# Side-chain changes in a minibinder against a Cytophagales DinB-like protein

## The starting design

The starting design is a 73-residue minibinder with three helices, modelled against a DinB-like domain-containing protein from Cytophagales. All structures and outcomes here come from calculation, and no affinity has been measured.

Target: MKITYQDLTEEILKRTKFCLEFARSIRDISDAKLNHRPTDISWSALECIEHLNRYSEFYLPIFMKEIENKSGASKDYFSTGWLGKKFAESVKPLSEGASKMPTFKSKNPLHQELDPSVIDEFTTDLEAFLKSLNAGLDGVDLDKRVSTTLPIIKLKLGDAMRVYTFHNHRHIEQARKALESY

Starting binder: MKKKLNYDEIREELFEALLELLKNGKGMNPEEVDDEIDKIVEKVAEDHGADSDDDYEEIEDLMVQVLAQMLNQ

The predicted pose of the binder on its target:
Amino acid sequence: MKITYQDLTEEILKRTKFCLEFARSIRDISDAKLNHRPTDISWSALECIEHLNRYSEFYLPIFMKEIENKSGASKDYFSTGWLGKKFAESVKPLSEGASKMPTFKSKNPLHQELDPSVIDEFTTDLEAFLKSLNAGLDGVDLDKRVSTTLPIIKLKLGDAMRVYTFHNHRHIEQARKALESY
Amino acid sequence: MKKKLNYDEIREELFEALLELLKNGKGMNPEEVDDEIDKIVEKVAEDHGADSDDDYEEIEDLMVQVLAQMLNQ
Repeated sequence: MKITYQDLTEEILKRTKFCLEFARSIRDISDAKLNHRPTDISWSALECIEHLNRYSEFYLPIFMKEIENKSGASKDYFSTGWLGKKFAESVKPLSEGASKMPTFKSKNPLHQELDPSVIDEFTTDLEAFLKSLNAGLDGVDLDKRVSTTLPIIKLKLGDAMRVYTFHNHRHIEQARKALESY
Repeated sequence: MKKKLNYDEIREELFEALLELLKNGKGMNPEEVDDEIDKIVEKVAEDHGADSDDDYEEIEDLMVQVLAQMLNQ
């Protein structure tokens, strides 16, 4: 699938700003509500955001370095990789038609109370990412393969940015639902 | 009616096999990783009695979904 640099930039900005605005809006909610789990096997809003912080910690240095380098040829589009396209589609928000996957039997949820400062980490990281995107993606080599959080899997930079962005939005919606269950 | 595959069992077996590959795959190039993933899909499909291109395609789609979940868990 071909995606224009403009469409990709707009998609990233839209979803990242949505996530940032949500995170800011919940910062002063009580610790009890922020740590509330809808069920014993579901994540709280803070657990969702802490999970996202580990992805920001991994991906954002990679993305911002490549955006700064502008090592690609002038192009108007990139072509999604087969695996990267399927990953991005699978992690979209459920509200956008992504399939809900059954829980694995061997997987256990995290059971920790977290400090609201995990929200500050998330907002700081997203603010830096948005600032990095001010000049857009023109000249960035979106076909360059970069590492993922899985040890041996690499994706095209454009695909990794889509996966990161959709995954953020998906878990922000999960966090909203966790707060609403309180 | 045609016999249906047990997709819950298939997903669990795919997860366990992929997890083992991720733990043991240090130093593999992308082509080697693709080959090992194909072997996992083929073995799980055969073990569950998959016998059509549609069955294999469904199991391959499940493998991708499992990997995506592991990637973004």

The binder's third helix lays Val64, Leu67, Ala68 and Leu71 against target Phe87, while Asp61 forms a salt bridge with target Lys86. At the helix's end, Asn72 hydrogen-bonds through its backbone to target His51, Tyr55 and His167. Binder Arg11, Glu12 and Phe15 meet target Phe104, and binder Leu21, Leu22 and Val33 gather around Ile152 in another target loop.

## E12Q

E12Q makes no appreciable difference to the prediction and is not kept. Binder Glu12 rests against target Phe104 and Lys105 and hydrogen-bonds to the latter's backbone, whereas neutral glutamine finds no lasting partner. These contacts therefore appear dispensable.

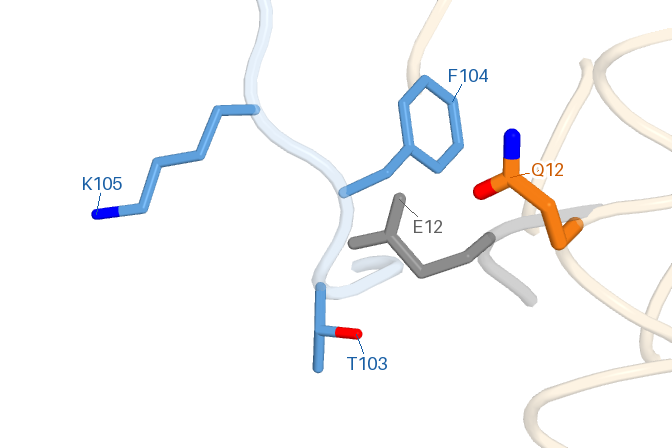
E12Q near target Thr103, Phe104 and Lys105, with the old side chain gray, the new one orange and target residues blue. Dashes in these pictures mark polar contacts in a single prediction; only those that persist from model to model count as bonds in the text.

## L21K and A68H

The calculation disfavors L21K with A68H, and the starting design stands. Binder Leu21 originally touches target Ile152, and Ala68 touches target Phe87. The variant cannot be placed reliably, so its contacts are unknown. Either a charge or a bulky polar ring could disturb these nonpolar sites.

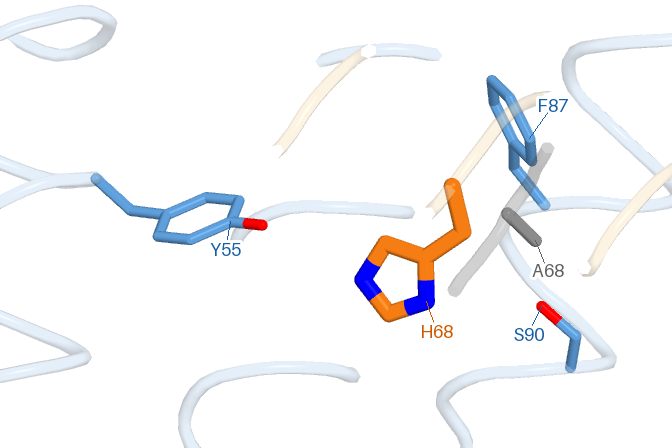
A68H beside target Tyr55, Phe87 and Ser90.

## F15Y and N72E

F15Y with N72E brings a predicted gain and becomes the best design so far. Binder Tyr15 meets target Phe104 as phenylalanine did. Glu72 keeps the backbone bond to target Tyr55, but now uses its side chain to hydrogen-bond to target His51, His167 and His171. A carboxylate suits clustered histidines, making this the likelier source of the gain, although neither change is tested alone.

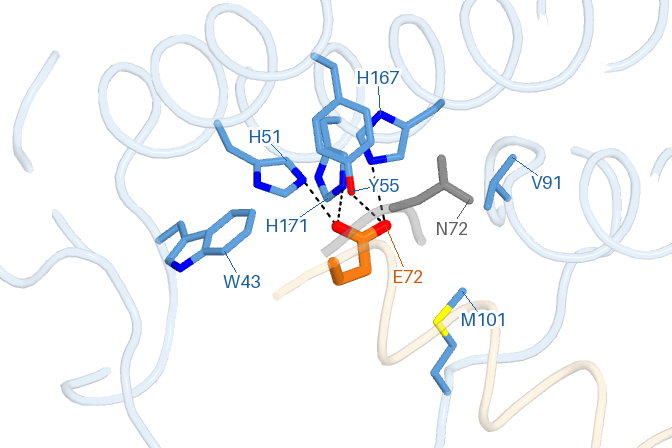
N72E among target His51, Tyr55, His167 and His171.

## G25F and L71I

Combining G25F and L71I gives a predicted loss, and both are dropped. Binder Gly25, in a loop, only grazes target Ile152; phenylalanine reaches both Pro151 and Ile152. Binder Ile71 keeps leucine's contacts with target Tyr55, Phe87 and Leu150 and adds Thr149 and Ile153, but the Asp61 salt bridge to target Lys86 disappears. The loop may need glycine's flexibility, or the helix may tolerate isoleucine's branching poorly.

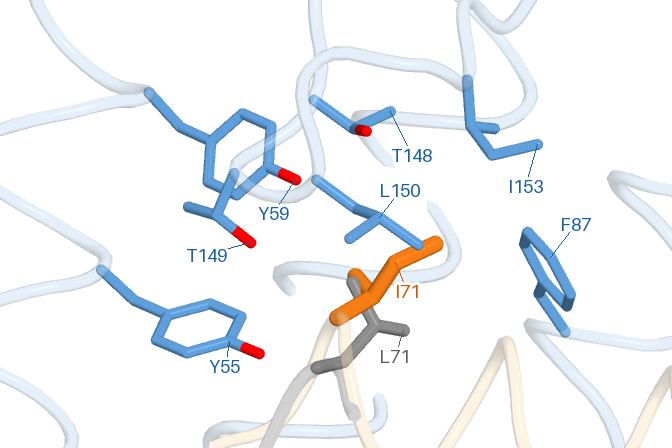
L71I near target Tyr55, Phe87, Thr149, Leu150 and Ile153.

## V64T and L67N

V64T with L67N is disfavored and is not retained. Binder residue 64 trades target Lys86 and Phe87 for Ser90, while residue 67 keeps target Phe87 but loses Leu150. Both changes bring polar groups to a largely hydrophobic surface, where shedding water is probably costly.

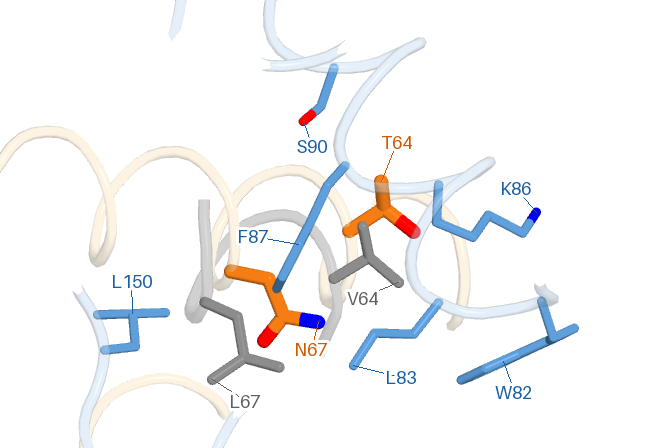
V64T and L67N near target Lys86, Phe87, Ser90 and Leu150.

## L71E

L71E leaves the prediction about level, so leucine stays. Binder Glu71 gives up target Phe87, retains Leu150 and the backbone bond to Tyr55, and gains a hydrogen bond to target Thr149. The new polar contact may offset the lost hydrophobic one, suggesting that this position borders both kinds of surface.

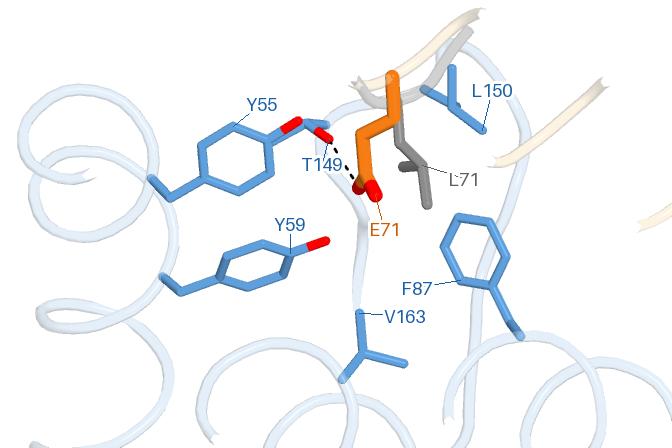
L71E beside target Tyr55, Phe87, Thr149 and Leu150.

## R11M and G25W

A predicted loss follows R11M with G25W, and neither is carried forward. Binder Met11 lies against target Pro102 and Phe104, as arginine did. Trp25 reaches target Pro151 and Ile152, but binder Leu21 loses Ile152 and Leu22 loses target Ile153. The large ring may displace neighbors that already fit, though R11M could also contribute.

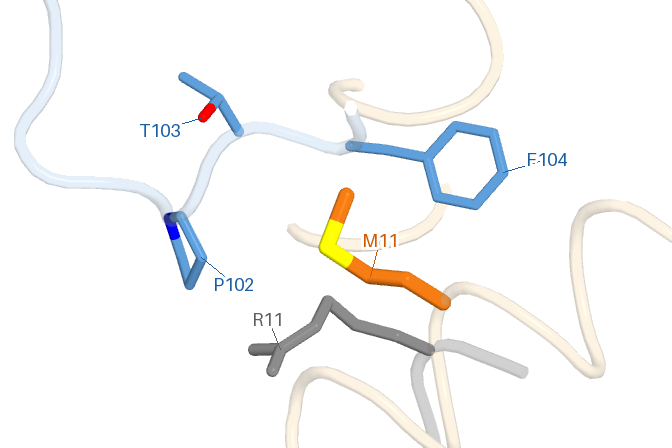
R11M beside target Pro102, Thr103 and Phe104.

## Y15E and L67Y

The calculation disfavors Y15E with L67Y, leaving the best design so far unchanged. Binder residue 15 still touches target Phe104, now without an aromatic ring. Tyr67 adds target Leu83 and Ile153 to leucine's partners, Phe87 and Leu150, while binder Met63 loses target Trp82 and Val64 loses Phe87. Tyrosine may crowd its own helix away from the target, and glutamate may suit Phe104 poorly.

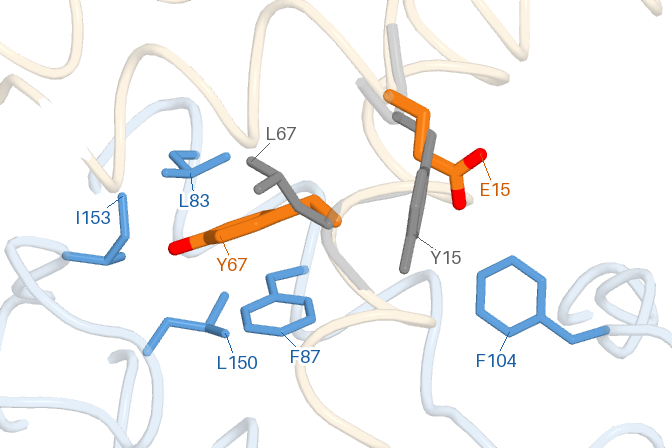
L67Y and Y15E with target Leu83, Phe87, Phe104, Leu150 and Ile153.

## V66I and L67I

V66I with L67I is essentially neutral in the calculation and is set aside. Binder residue 66 loses target Phe104, and residue 67 keeps target Phe87 but releases Leu150, which binder Met70 now touches. Preserving hydrophobic character and approximate size seems sufficient here.

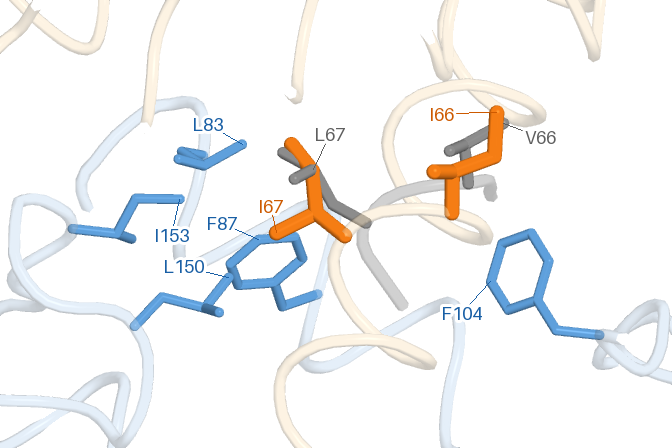
L67I and V66I near target Phe87, Phe104 and Leu150.

## I37M

I37M produces neither a predicted gain nor a loss and is not adopted. In the binder's second helix, Ile37 only brushes target Ile153, whereas methionine reaches target Leu83. Binder Arg11 meanwhile loses target Phe104, and the added hydrophobic contact brings no net benefit.

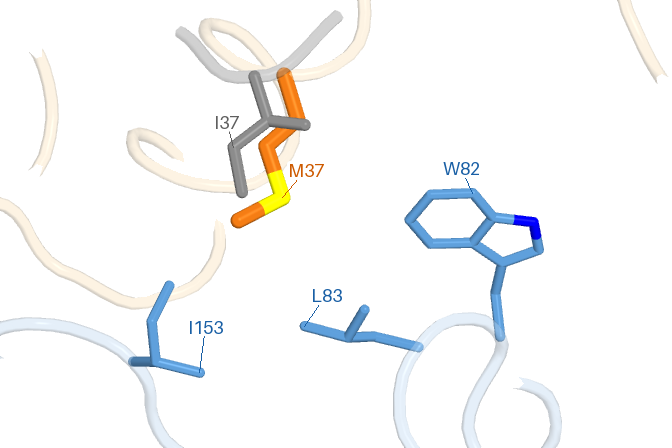
I37M near target Trp82, Leu83 and Ile153.

## R11H and V64E

R11H with V64E is disfavored, and both changes are discarded. Binder His11 fails to keep arginine's contacts with target Pro102 and Phe104. Glu64 forms a salt bridge with target Lys86 but lacks valine's contact with Phe87, and binder Asp61 loses its own bridge to that lysine. The new ion pair thus seems merely to replace an old one while nonpolar contact is lost.

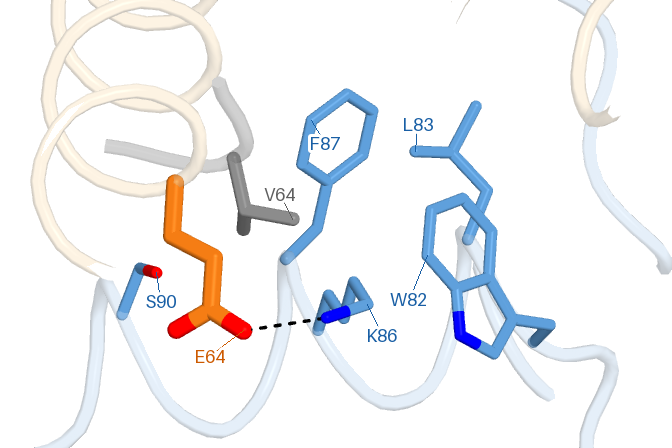
V64E beside target Lys86 and Phe87.

## L71M

L71M is favored by the calculation and joins the best design so far. Like leucine, binder Met71 touches target Phe87 and Leu150 and hydrogen-bonds through its backbone to target Tyr55. The unchanged contacts do not explain the gain, though a flexible, unbranched side chain may fit the space more comfortably.

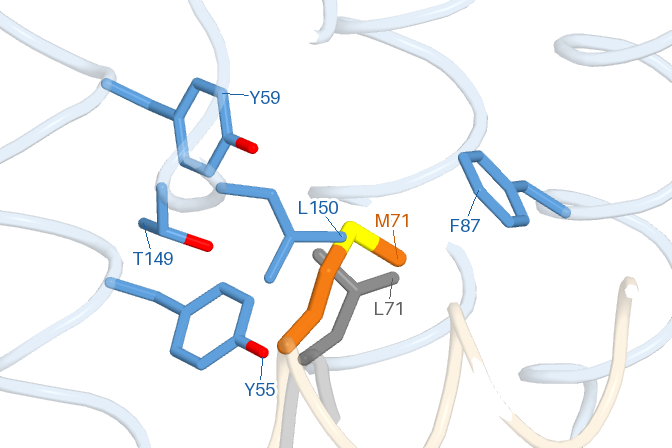
L71M among target Tyr55, Phe87 and Leu150.

## D38Q and A68V

D38Q with A68V yields a predicted gain, and both are carried forward. Binder Asp38 has no persistent partner, whereas glutamine lies against target Trp82. Ala68, by now touching only target Met101, becomes a valine that also reaches Phe87 and Val91, plausibly filling spare hydrophobic space. Binder Pro30 and Asp34 also engage target Arg145, although Tyr15 loses target Phe104. Either change could account for the improvement.

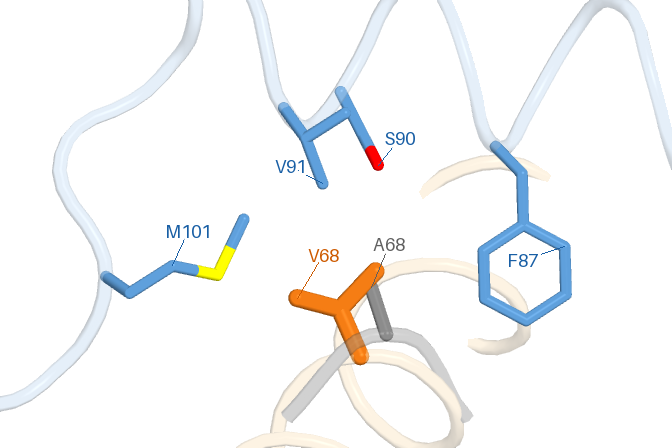
A68V beside target Phe87, Val91 and Met101.

## G25I and V68Y

G25I with V68Y registers a predicted loss and is not kept. Binder Ile25 makes fuller contact with target Ile152 than glycine does, but Tyr68 retains only target Val91, losing Phe87 and Met101. The binder shifts, and its Leu21 and Val33 leave Ile152. Excess bulk at either position could be responsible.

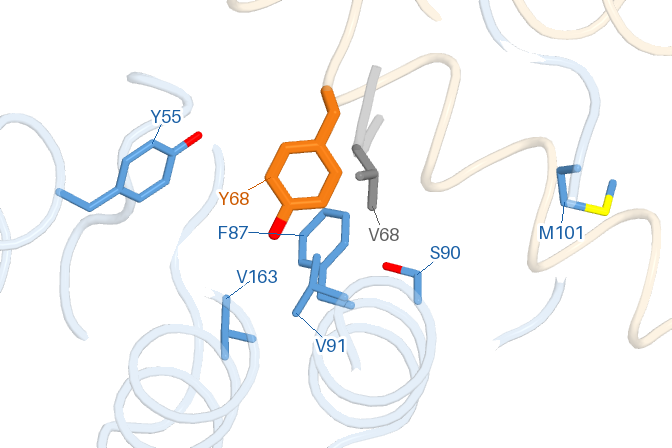
V68Y near target Phe87, Val91 and Met101.

## L21K and M70L

The calculation strongly disfavors L21K with M70L, so neither is retained. Binder residue 70 only skims target Leu150 before and after. Lys21, however, gives up most of leucine's contact with target Ile152; binder Leu22 also loses target Ile153, and Glu60 its salt bridge to target Lys86. Both variants containing L21K fare worse, which suggests, without isolating the cause, that this hydrophobic loop disfavors lysine here.

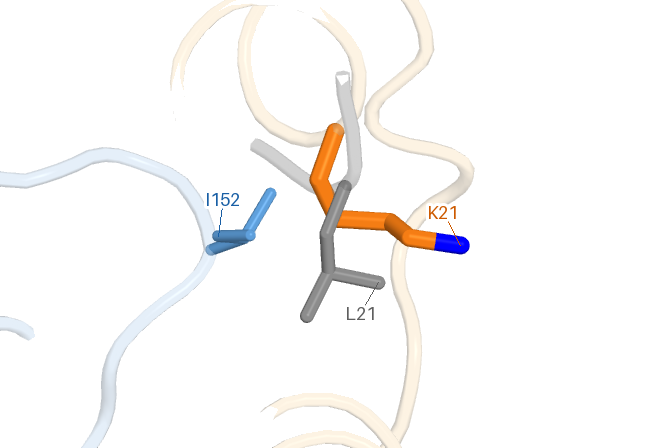
L21K beside target Ile152.

## D34E and Q65G

D34E with Q65G is favored and becomes the best design so far. Binder Glu34 preserves aspartate's salt bridge with target Arg145, and its longer side chain also meets target Trp82 and Leu83. Gly65 abandons glutamine's contact with target Met101, while binder Glu72 settles against target His51. Glutamate's reach is a plausible explanation, but removing the side chain at 65 may also help.

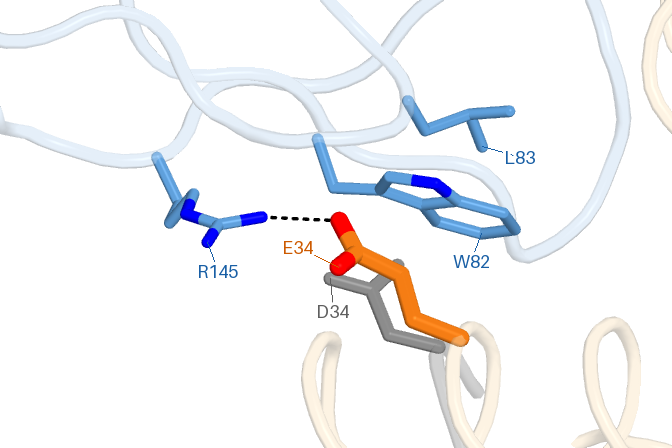
D34E with target Trp82, Leu83 and Arg145.

## D8Q and E9A

D8Q with E9A leaves the predicted outcome much the same and is not adopted. Neither position in the binder's first helix holds a target contact before or after, so these charges probably matter little to the interface.

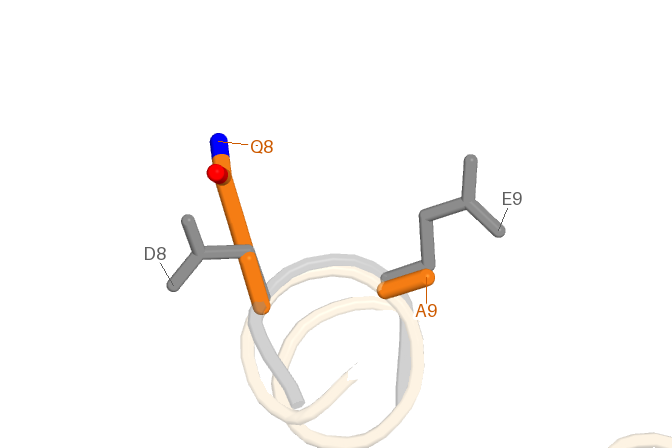
D8Q and E9A, with no target residue close enough to be drawn.

## V66S

The calculation is indifferent to V66S, and valine remains. Binder Val66 no longer has a consistent target partner in this design, and serine gains none, which may explain why a polar replacement is tolerated.

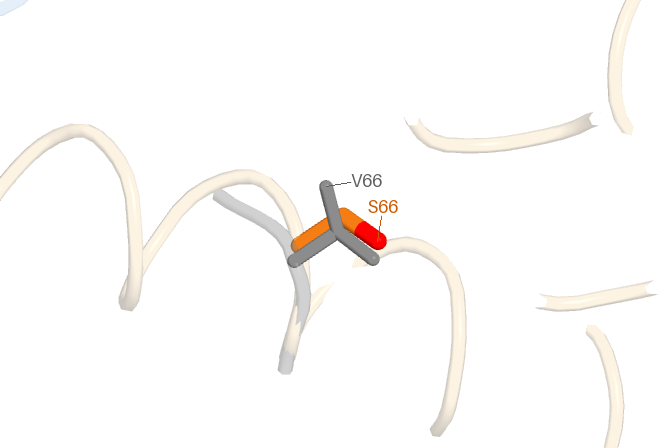
V66S, with no target residue near enough to be shown.

## The final design

The best design overall carries F15Y, D34E, D38Q, Q65G, A68V, L71M and N72E. The calculation favors it by a large margin over the start and models its interface with confidence.

Final binder: MKKKLNYDEIREELYEALLELLKNGKGMNPEEVEDEIQKIVEKVAEDHGADSDDDYEEIEDLMVGVLVQMMEQ

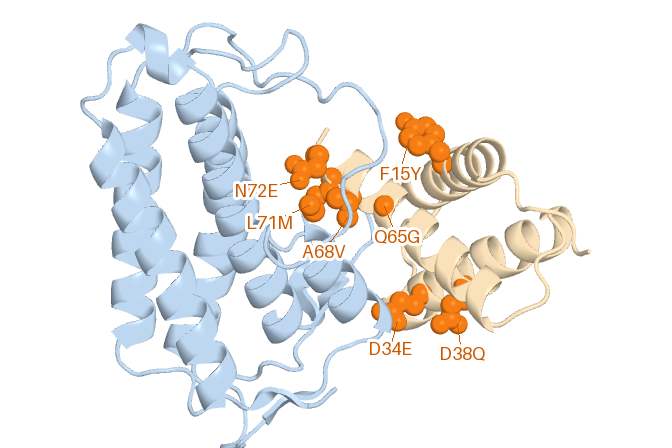
The final complex, with the target pale blue, the binder pale orange and side chains that differ from the start as orange spheres.

## What the predictions favor against this target

The predictions favor a third helix with moderately sized hydrophobic side chains: binder Leu67 and Val68 against target Phe87, and Met71 against target Tyr55 and Leu150. Met71 is the only gain traced to a single change, so the other preferences are less certain. Binder Leu21, Leu22 and Val33 supply nonpolar cover for target Ile152, while Met63, Ile37 and Gln38 meet target Trp82.

Acidic side chains are favored where they have specific partners: binder Glu72 at target His51, His167 and His171, Glu34 at target Arg145, and Glu57, Glu60 and Asp61 around target Lys86.

The changes to avoid, all seen in disfavored pairs, include lysine at binder position 21, bulk in place of Gly25, rings at 67 or 68, and polar replacements for Val64 or Leu67. Binder positions 8, 9, 12 and 66 appear tolerant. Added contacts alone do not ensure a predicted gain, particularly when existing ones are lost in exchange.